# A nanobody against a Nocardioides ASCH domain protein

The target was an ASCH domain-containing protein from Nocardioides, possibly a single domain of it. The site took in an N-terminal helix, a central loop with exposed backbone, and an acidic stretch of helix and loop.

Target sequence: MSDTESLVAAFWEVAKRRARLSSLPGYFGPSALESLAPPAWSFGDSADGEALLTELLASGSLTSEVPLSDYTDADEALPETGTLGILLDGAGAPVALVVTDEVQVSTAAAGETVSETLRVVYRA

Starting nanobody: QVQLVESGGGSVQAGGSLRLSCAASGSTAFINYYGWFRQAPGKEREGVAALNTGNGRTYYADSVKGRFTVSLDNAKNTVYLQMNSLKPEDTALYYCAASYIRRLVGISPDDFQYWGQGTQVTVSA

Predicted structure:
Amino acid sequence: MSDTESLVAAFWEVAKRRARLSSLPGYFGPSALESLAPPAWSFGDSADGEALLTELLASGSLTSEVPLSDYTDADEALPETGTLGILLDGAGAPVALVVTDEVQVSTAAAGETVSETLRVVYRA
Amino acid sequence: QVQLVESGGGSVQAGGSLRLSCAASGSTAFINYYGWFRQAPGKEREGVAALNTGNGRTYYADSVKGRFTVSLDNAKNTVYLQMNSLKPEDTALYYCAASYIRRLVGISPDDFQYWGQGTQVTVSA
Repeated sequence: MSDTESLVAAFWEVAKRRARLSSLPGYFGPSALESLAPPAWSFGDSADGEALLTELLASGSLTSEVPLSDYTDADEALPETGTLGILLDGAGAPVALVVTDEVQVSTAAAGETVSETLRVVYRA
Repeated sequence: QVQLVESGGGSVQAGGSLRLSCAASGSTAFINYYGWFRQAPGKEREGVAALNTGNGRTYYADSVKGRFTVSLDNAKNTVYLQMNSLKPEDTALYYCAASYIRRLVGISPDDFQYWGQGTQVTVSA
């Protein structure tokens, strides 16, 4: 059984060649991306997290909204358009290379929200 | 895989202190959060503290804010929970946990993938 680190490294080697990264918005050259794997993360192991993963993989795209306070209370930067990530399933196995296509802050009835659209650029 | 081994539990009197340790090994490079949870007999497991490994931010349950401090020694892959001003209601089995989740909203057990076996903390009145 390979550990997550080995699985992510193997996945990234294939994904960076198959994803046609030079055509992505905000891409500045293959050498910058080929030097380091993008951050790896998951939606978690809950039923809600599994549903998000399933939707993203089935449709190729997912837009989600969270309160702006989720970022500002944690003192975390908003996601940036063009940022790559390696999506893990709930067991920690890499399943897709995704890019942030769009980030918007908009007003909702309960206050400001951050809307992020993810797009699958390669799946195993 | 990630293995987590807790230590440092024991018995103390109310007002005392303990420091728990959690040694992490395996595929730790992709862990985004470490967390501490606790479970008293007959109760559900509850979040106590968490730490974001990328930026060092820490998060605490309201019941422990100001008394407990979570920290990480990256060189040793060891997570600590310093527990001060302990109360009898802090008595529980304490678990270390680790997660690949992108961002925690709260300290929920459903968001953590890897768990230790737990270390007992008993606080006498």

Nothing was measured in a laboratory: structures and outcomes alike were computed. Numbering is sequential along each chain, with no antibody scheme, and residues belong to the binder unless marked as the target's. Each variant was compared with the parent sequence, the best design up to that point.

At the start, CDR1 lay against the target's N-terminal helix, CDR2 faced target Ala74 to Glu76, and CDR3 paired its backbone with that of target Ser42.

## CDR1 and CDR2 at target Ala40 and Glu76

Y33M with N55W was a probable impairment to predicted binding. Tyr33 and Asn55 had only grazed target Glu76, yet the variant could not be placed reliably on the target. Such light contacts did not explain the loss.

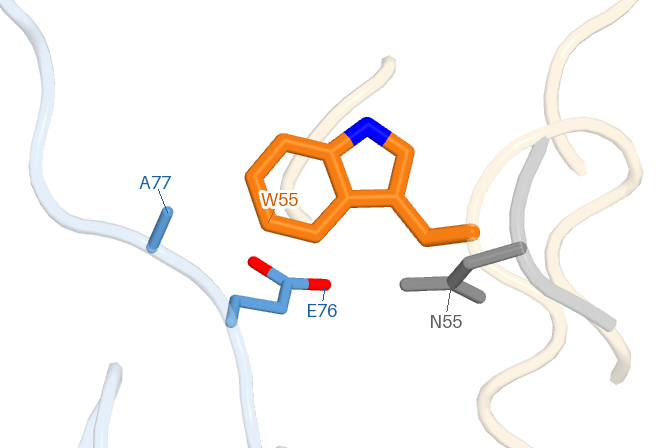
N55W, overlaid on the parent's pose, near target Glu76 and Ala77, with the old side chain gray, the new one orange and target residues blue. These views use one predicted model apiece and draw its polar contacts as dashes; a bond that most other predictions lack is treated as absent in the text.

In the N32D variant, the binder's modelled hold was weaker. Asn32 in CDR1 had hydrogen-bonded to the backbone of target Ala40, and no dependable complex emerged with aspartate. Aspartate lacks the amide's hydrogen-bond donor, and its charge may have suited this acidic target poorly.

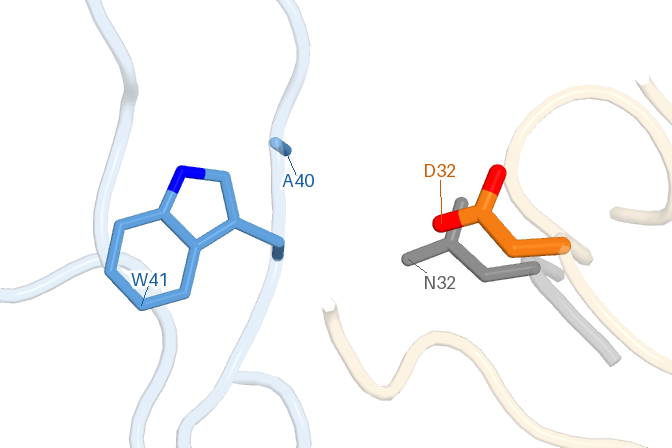
N32D beside target Ala40 and Trp41.

With F30Y and N52R, the binder was predicted to bind more avidly. Tyr30 kept the phenylalanine's packing against target Thr4, Glu5, Val8 and Ala40. In CDR2, Arg52 replaced a hydrogen bond to target Glu76 with packing and a salt bridge, a plausible source of the gain, although neither substitution was tested alone. Asn32 lost its bond to target Ala40. Both substitutions entered the parent sequence.

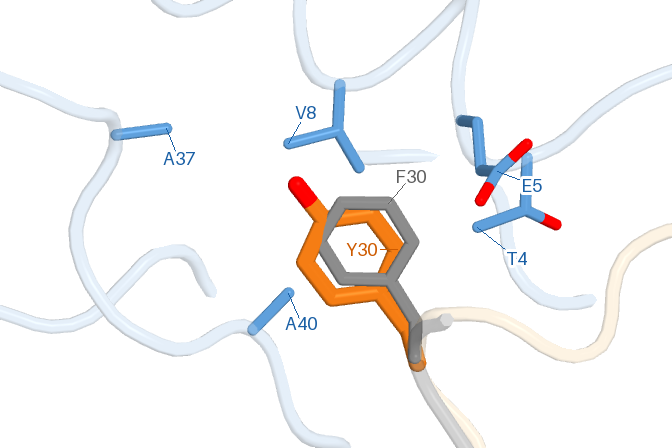
F30Y among target Thr4, Glu5, Val8 and Ala40.

## CDR3 and its neighbours along the central loop

Given Y100A and R103A, computed binding dropped sharply. Tyr100 had hydrogen-bonded to target Thr4, rested against target Thr4, Leu88 and Gly92, and paired backbones with target Ser42. Arg103 had both packed against and hydrogen-bonded to target Tyr71. The variant had no credible pose, suggesting that at least one of these large side chains helped seat CDR3.

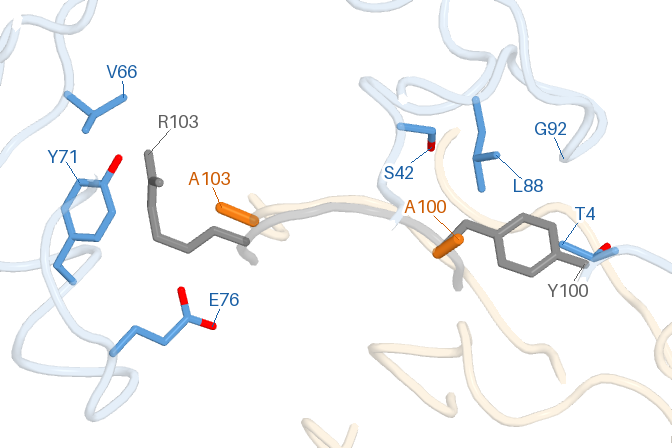
Y100A and R103A with target Thr4, Ser42, Tyr71 and Leu88.

The prediction for R103N with Y114W was weakened binding. Asn103 kept a hydrogen bond to target Tyr71 but lost the packing, perhaps because it lacks arginine's long stem. Trp114, like the tyrosine, only skimmed the target near Ala91. Elsewhere, Gln113 gained contacts with target Gly90, and Ser27 stopped packing against target Asp3.

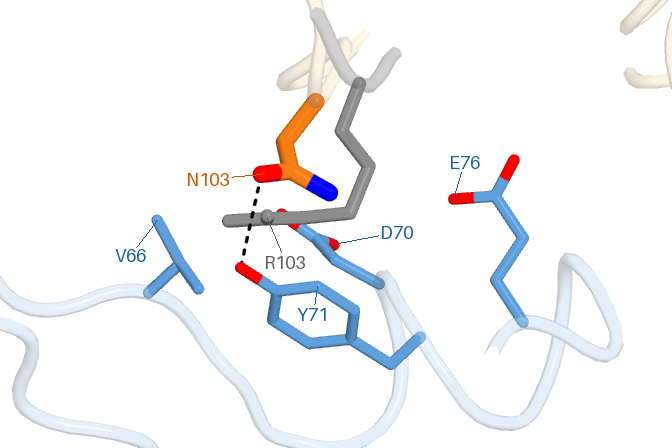
R103N near target Asp70, Tyr71 and Glu76.

Versus the parent sequence, N32Q was expected to bind about equally well. Asn32 now only brushed target Ala40 and Trp41, and the longer glutamine restored the hydrogen bond to that alanine's backbone. The bond apparently added little, and the substitution was not kept.

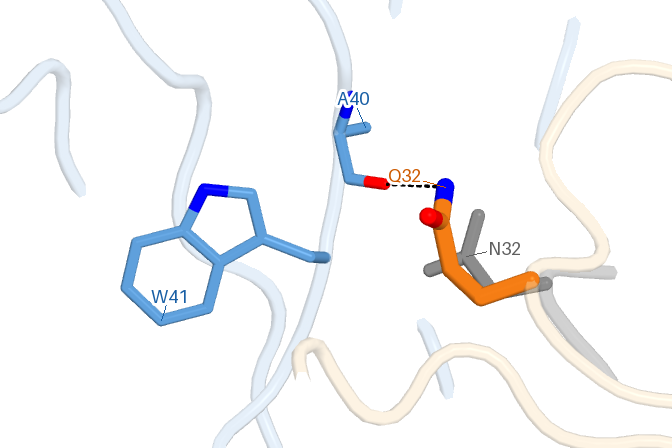
N32Q beside target Ala40 and Trp41.

Y33H with R102P was modelled as a severe impairment. Tyr33 was marginal to the interface, but Arg102 had lain against target Trp41, paired backbones with target Ser42 and formed a salt bridge with target Glu116. Proline has neither a charge nor a backbone NH, which could explain the lack of a reliable complex, though His33 may have contributed.

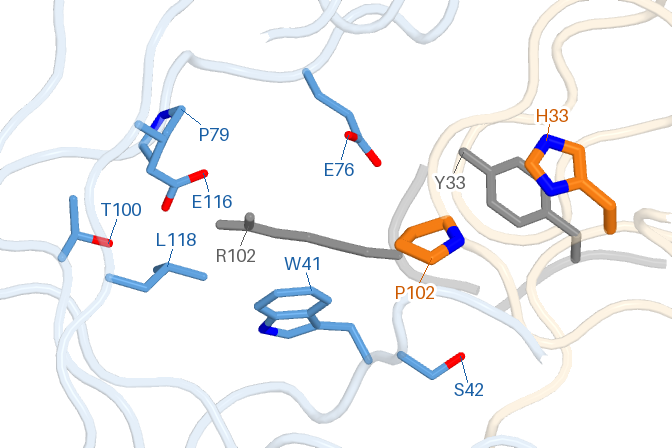
R102P and Y33H with target Trp41, Ser42, Glu76 and Glu116.

In the D110E variant, the computed hold was essentially unchanged. Asp110 in CDR3 had hovered near target Asp45 and Ser46, and glutamate reached far enough to pack against the serine. This peripheral contact seemed to matter little, and Asp110 stayed.

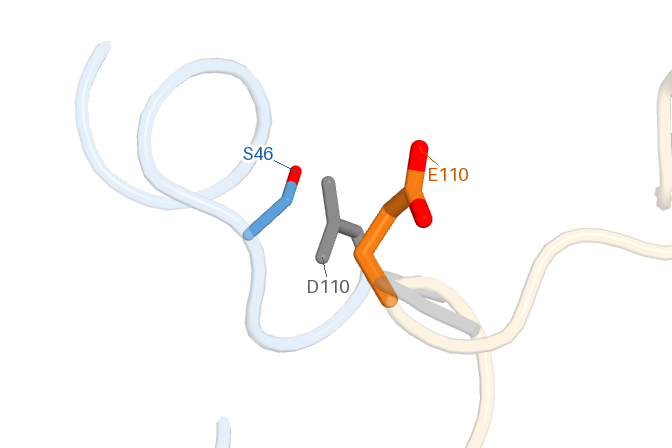
D110E beside target Ser46.

## CDR2, CDR3 and the target's acidic side chains

With N55T, the binder was predicted to bind much as before. Neither asparagine nor threonine made lasting contact with the target from this CDR2 position, and the parent sequence was retained.

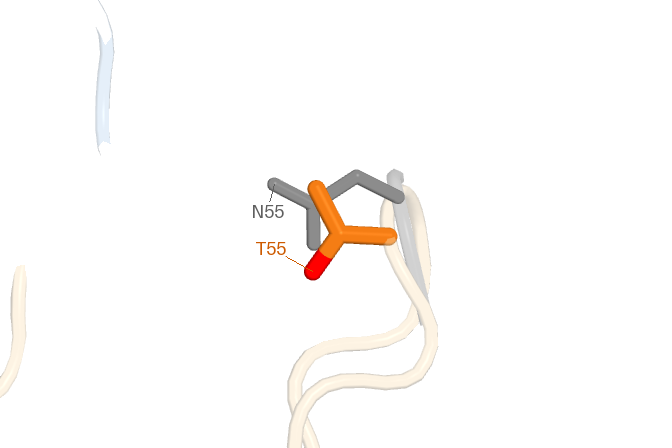
N55T, with no target residue close enough to be drawn.

Given R102M, modelled binding fell steeply. Arginine's contacts with target Trp41, Ser42 and Glu116 gave way to no trustworthy pose. Methionine preserves a long side chain and the backbone NH, so the likely missing ingredient was the charged group facing target Glu116, which proline had also lacked.

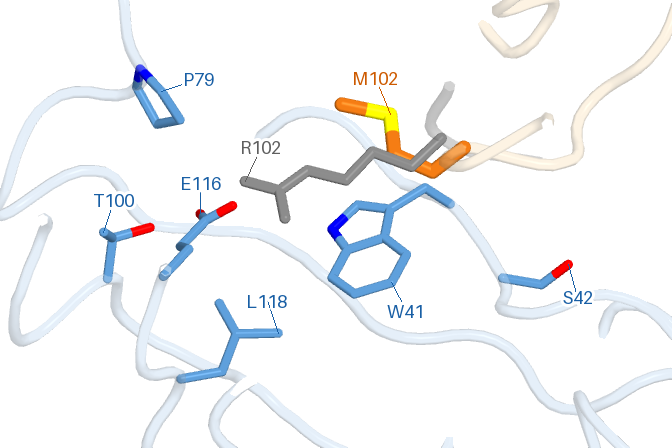
R102M among target Trp41, Ser42 and Glu116.

The expectation for N32Q, N55T and S108R together was roughly unchanged binding. Gln32 only grazed target Ala40, as Thr55 did target Glu76. Arg108 formed a salt bridge with target Asp48 where serine had made no steady contact, and the Ala29 backbone gained a hydrogen bond to target Glu5. Added contacts thus did not guarantee a gain, and the set was not adopted.

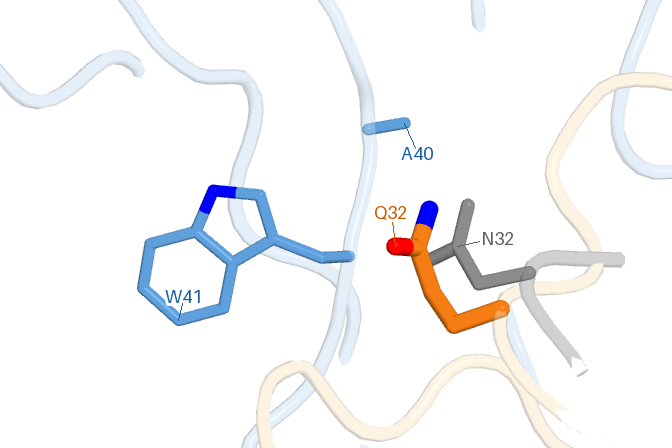
N32Q near target Ala40 and Trp41.

Against the parent sequence, R57L with I101L was computed to bind far worse. Arg57 had packed against target Ala74 and Asp75, forming a salt bridge with the latter, while Ile101 had rested on target Phe43. The variant found no convincing placement. The lost charge, the altered branching at position 101, or both could have been responsible.

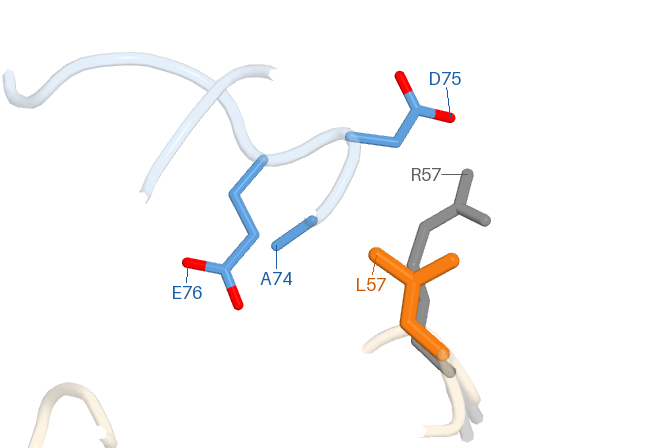
R57L beside target Ala74, Asp75 and Glu76.

## CDR1 and CDR3 around the N-terminal helix

A29L, N55T and Y100H together were a probable improvement in predicted binding. Leu29 kept alanine's packing against target Glu5 and added a backbone hydrogen bond to it, while Ser27 and Thr28 also gained bonds to that residue. The smaller His100 retained target Ser42 and Leu88 but gave up target Thr4 and Gly92. Thr55 made no steady contact and had been neutral alone, which pointed toward position 29, position 100 or both. All three were carried forward.

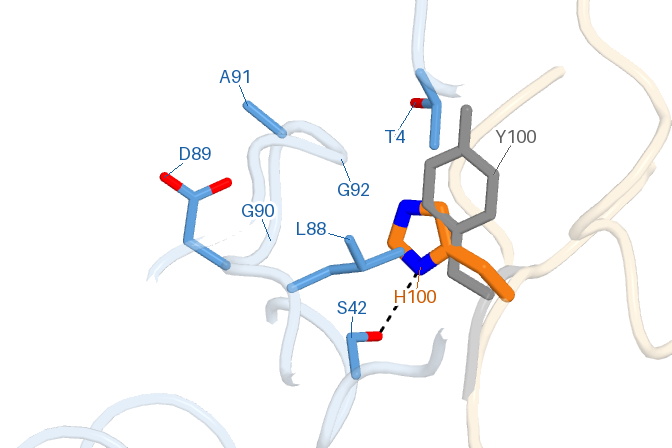
Y100H among target Thr4, Ser42, Leu88 and Gly92.

In the variant with S27A and I101F, the predicted hold was far weaker. Ser27 had hydrogen-bonded to the backbone of target Thr4 and Glu5, and Ile101 had fitted against target Phe43 and Gly44. No reliable complex remained. Removing the hydroxyl may have loosened CDR1, or the phenyl ring may have crowded the central loop.

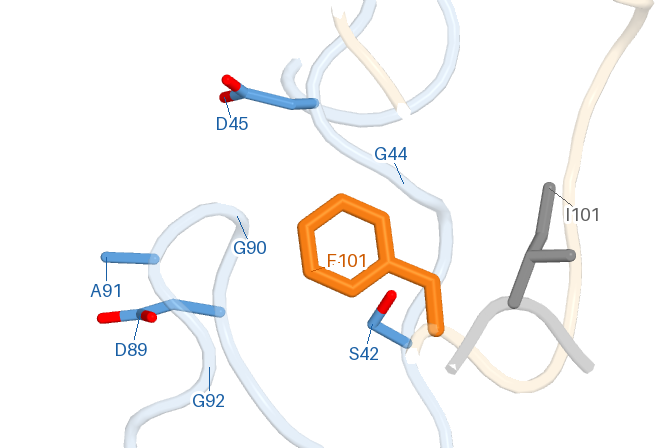
I101F near target Ser42, Gly44, Asp45 and Gly90.

With L29F, the binder was expected to bind more avidly. Phe29 still packed against target Glu5, although the hydrogen bonds from positions 27 to 29 to that residue disappeared. Instead, Ser27 packed against target Thr4, Asn32 regained its bond to target Ala40, and Tyr59 bonded to target Glu76. The ring may have subtly reseated the binder, and it joined the parent sequence.

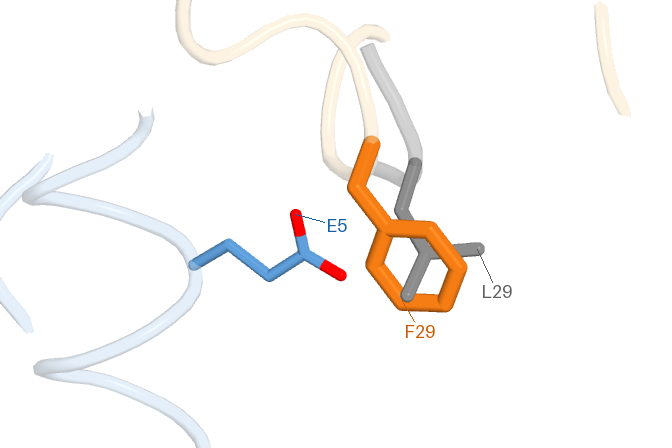
L29F beside target Glu5.

Given Y30N and Q113L, computed binding dropped. Tyr30 had covered target Glu5, Val8 and Ala40, a patch that the small asparagine scarcely reached. Leu113 traded glutamine's hydrogen bond and packing with target Asp45 for packing against target Ala91. Asn32 and Tyr59 lost their hydrogen bonds, while Asp110 gained contacts with target Ser46. Either substitution could have caused the decline, and neither was kept.

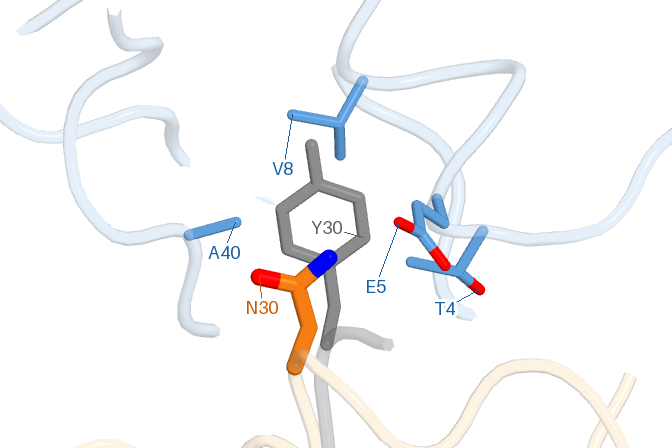
Y30N among target Thr4, Glu5, Val8 and Ala40.

## The interface as a whole

The best design carried A29F, F30Y, N52R, N55T and Y100H, and was predicted to bind far better than the starting nanobody.

Final nanobody: QVQLVESGGGSVQAGGSLRLSCAASGSTFYINYYGWFRQAPGKEREGVAALRTGTGRTYYADSVKGRFTVSLDNAKNTVYLQMNSLKPEDTALYYCAASHIRRLVGISPDDFQYWGQGTQVTVSA

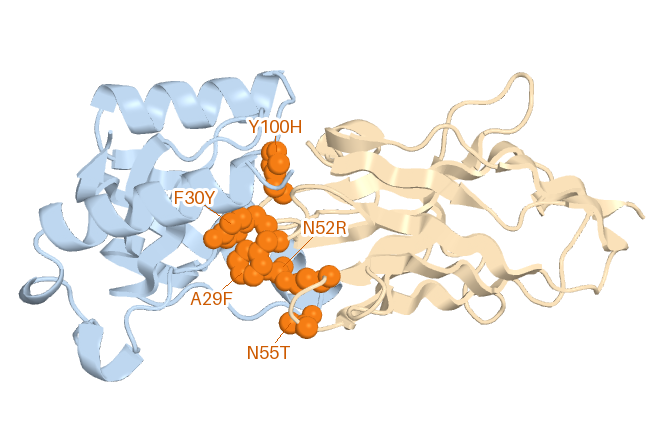
The final complex, with the target pale blue, the binder pale orange and side chains that differ from the start as orange spheres.

The predictions favored a CDR3 whose backbone paired with target Ser42, with Arg102 bridging to target Glu116 as the clearest requirement. Around it, on evidence from combined substitutions, they favored a ring at position 100, isoleucine at 101 against target Phe43, and a long arginine at 103 against target Tyr71. In CDR2 they favored arginines at 52 and 57, facing target Glu76 and Asp75. In CDR1 they favored aromatic residues at 29 and 30 against the helix, a hydrogen-bonding serine at 27 and a neutral amide at 32.

The changes to avoid, by these predictions, were removing interface arginines, placing an acid at 32, replacing the rings at 30 or 100 with small side chains, and reshaping Ile101. Threonine at 55, arginine at 108 and glutamate at 110 offered no evident advantage.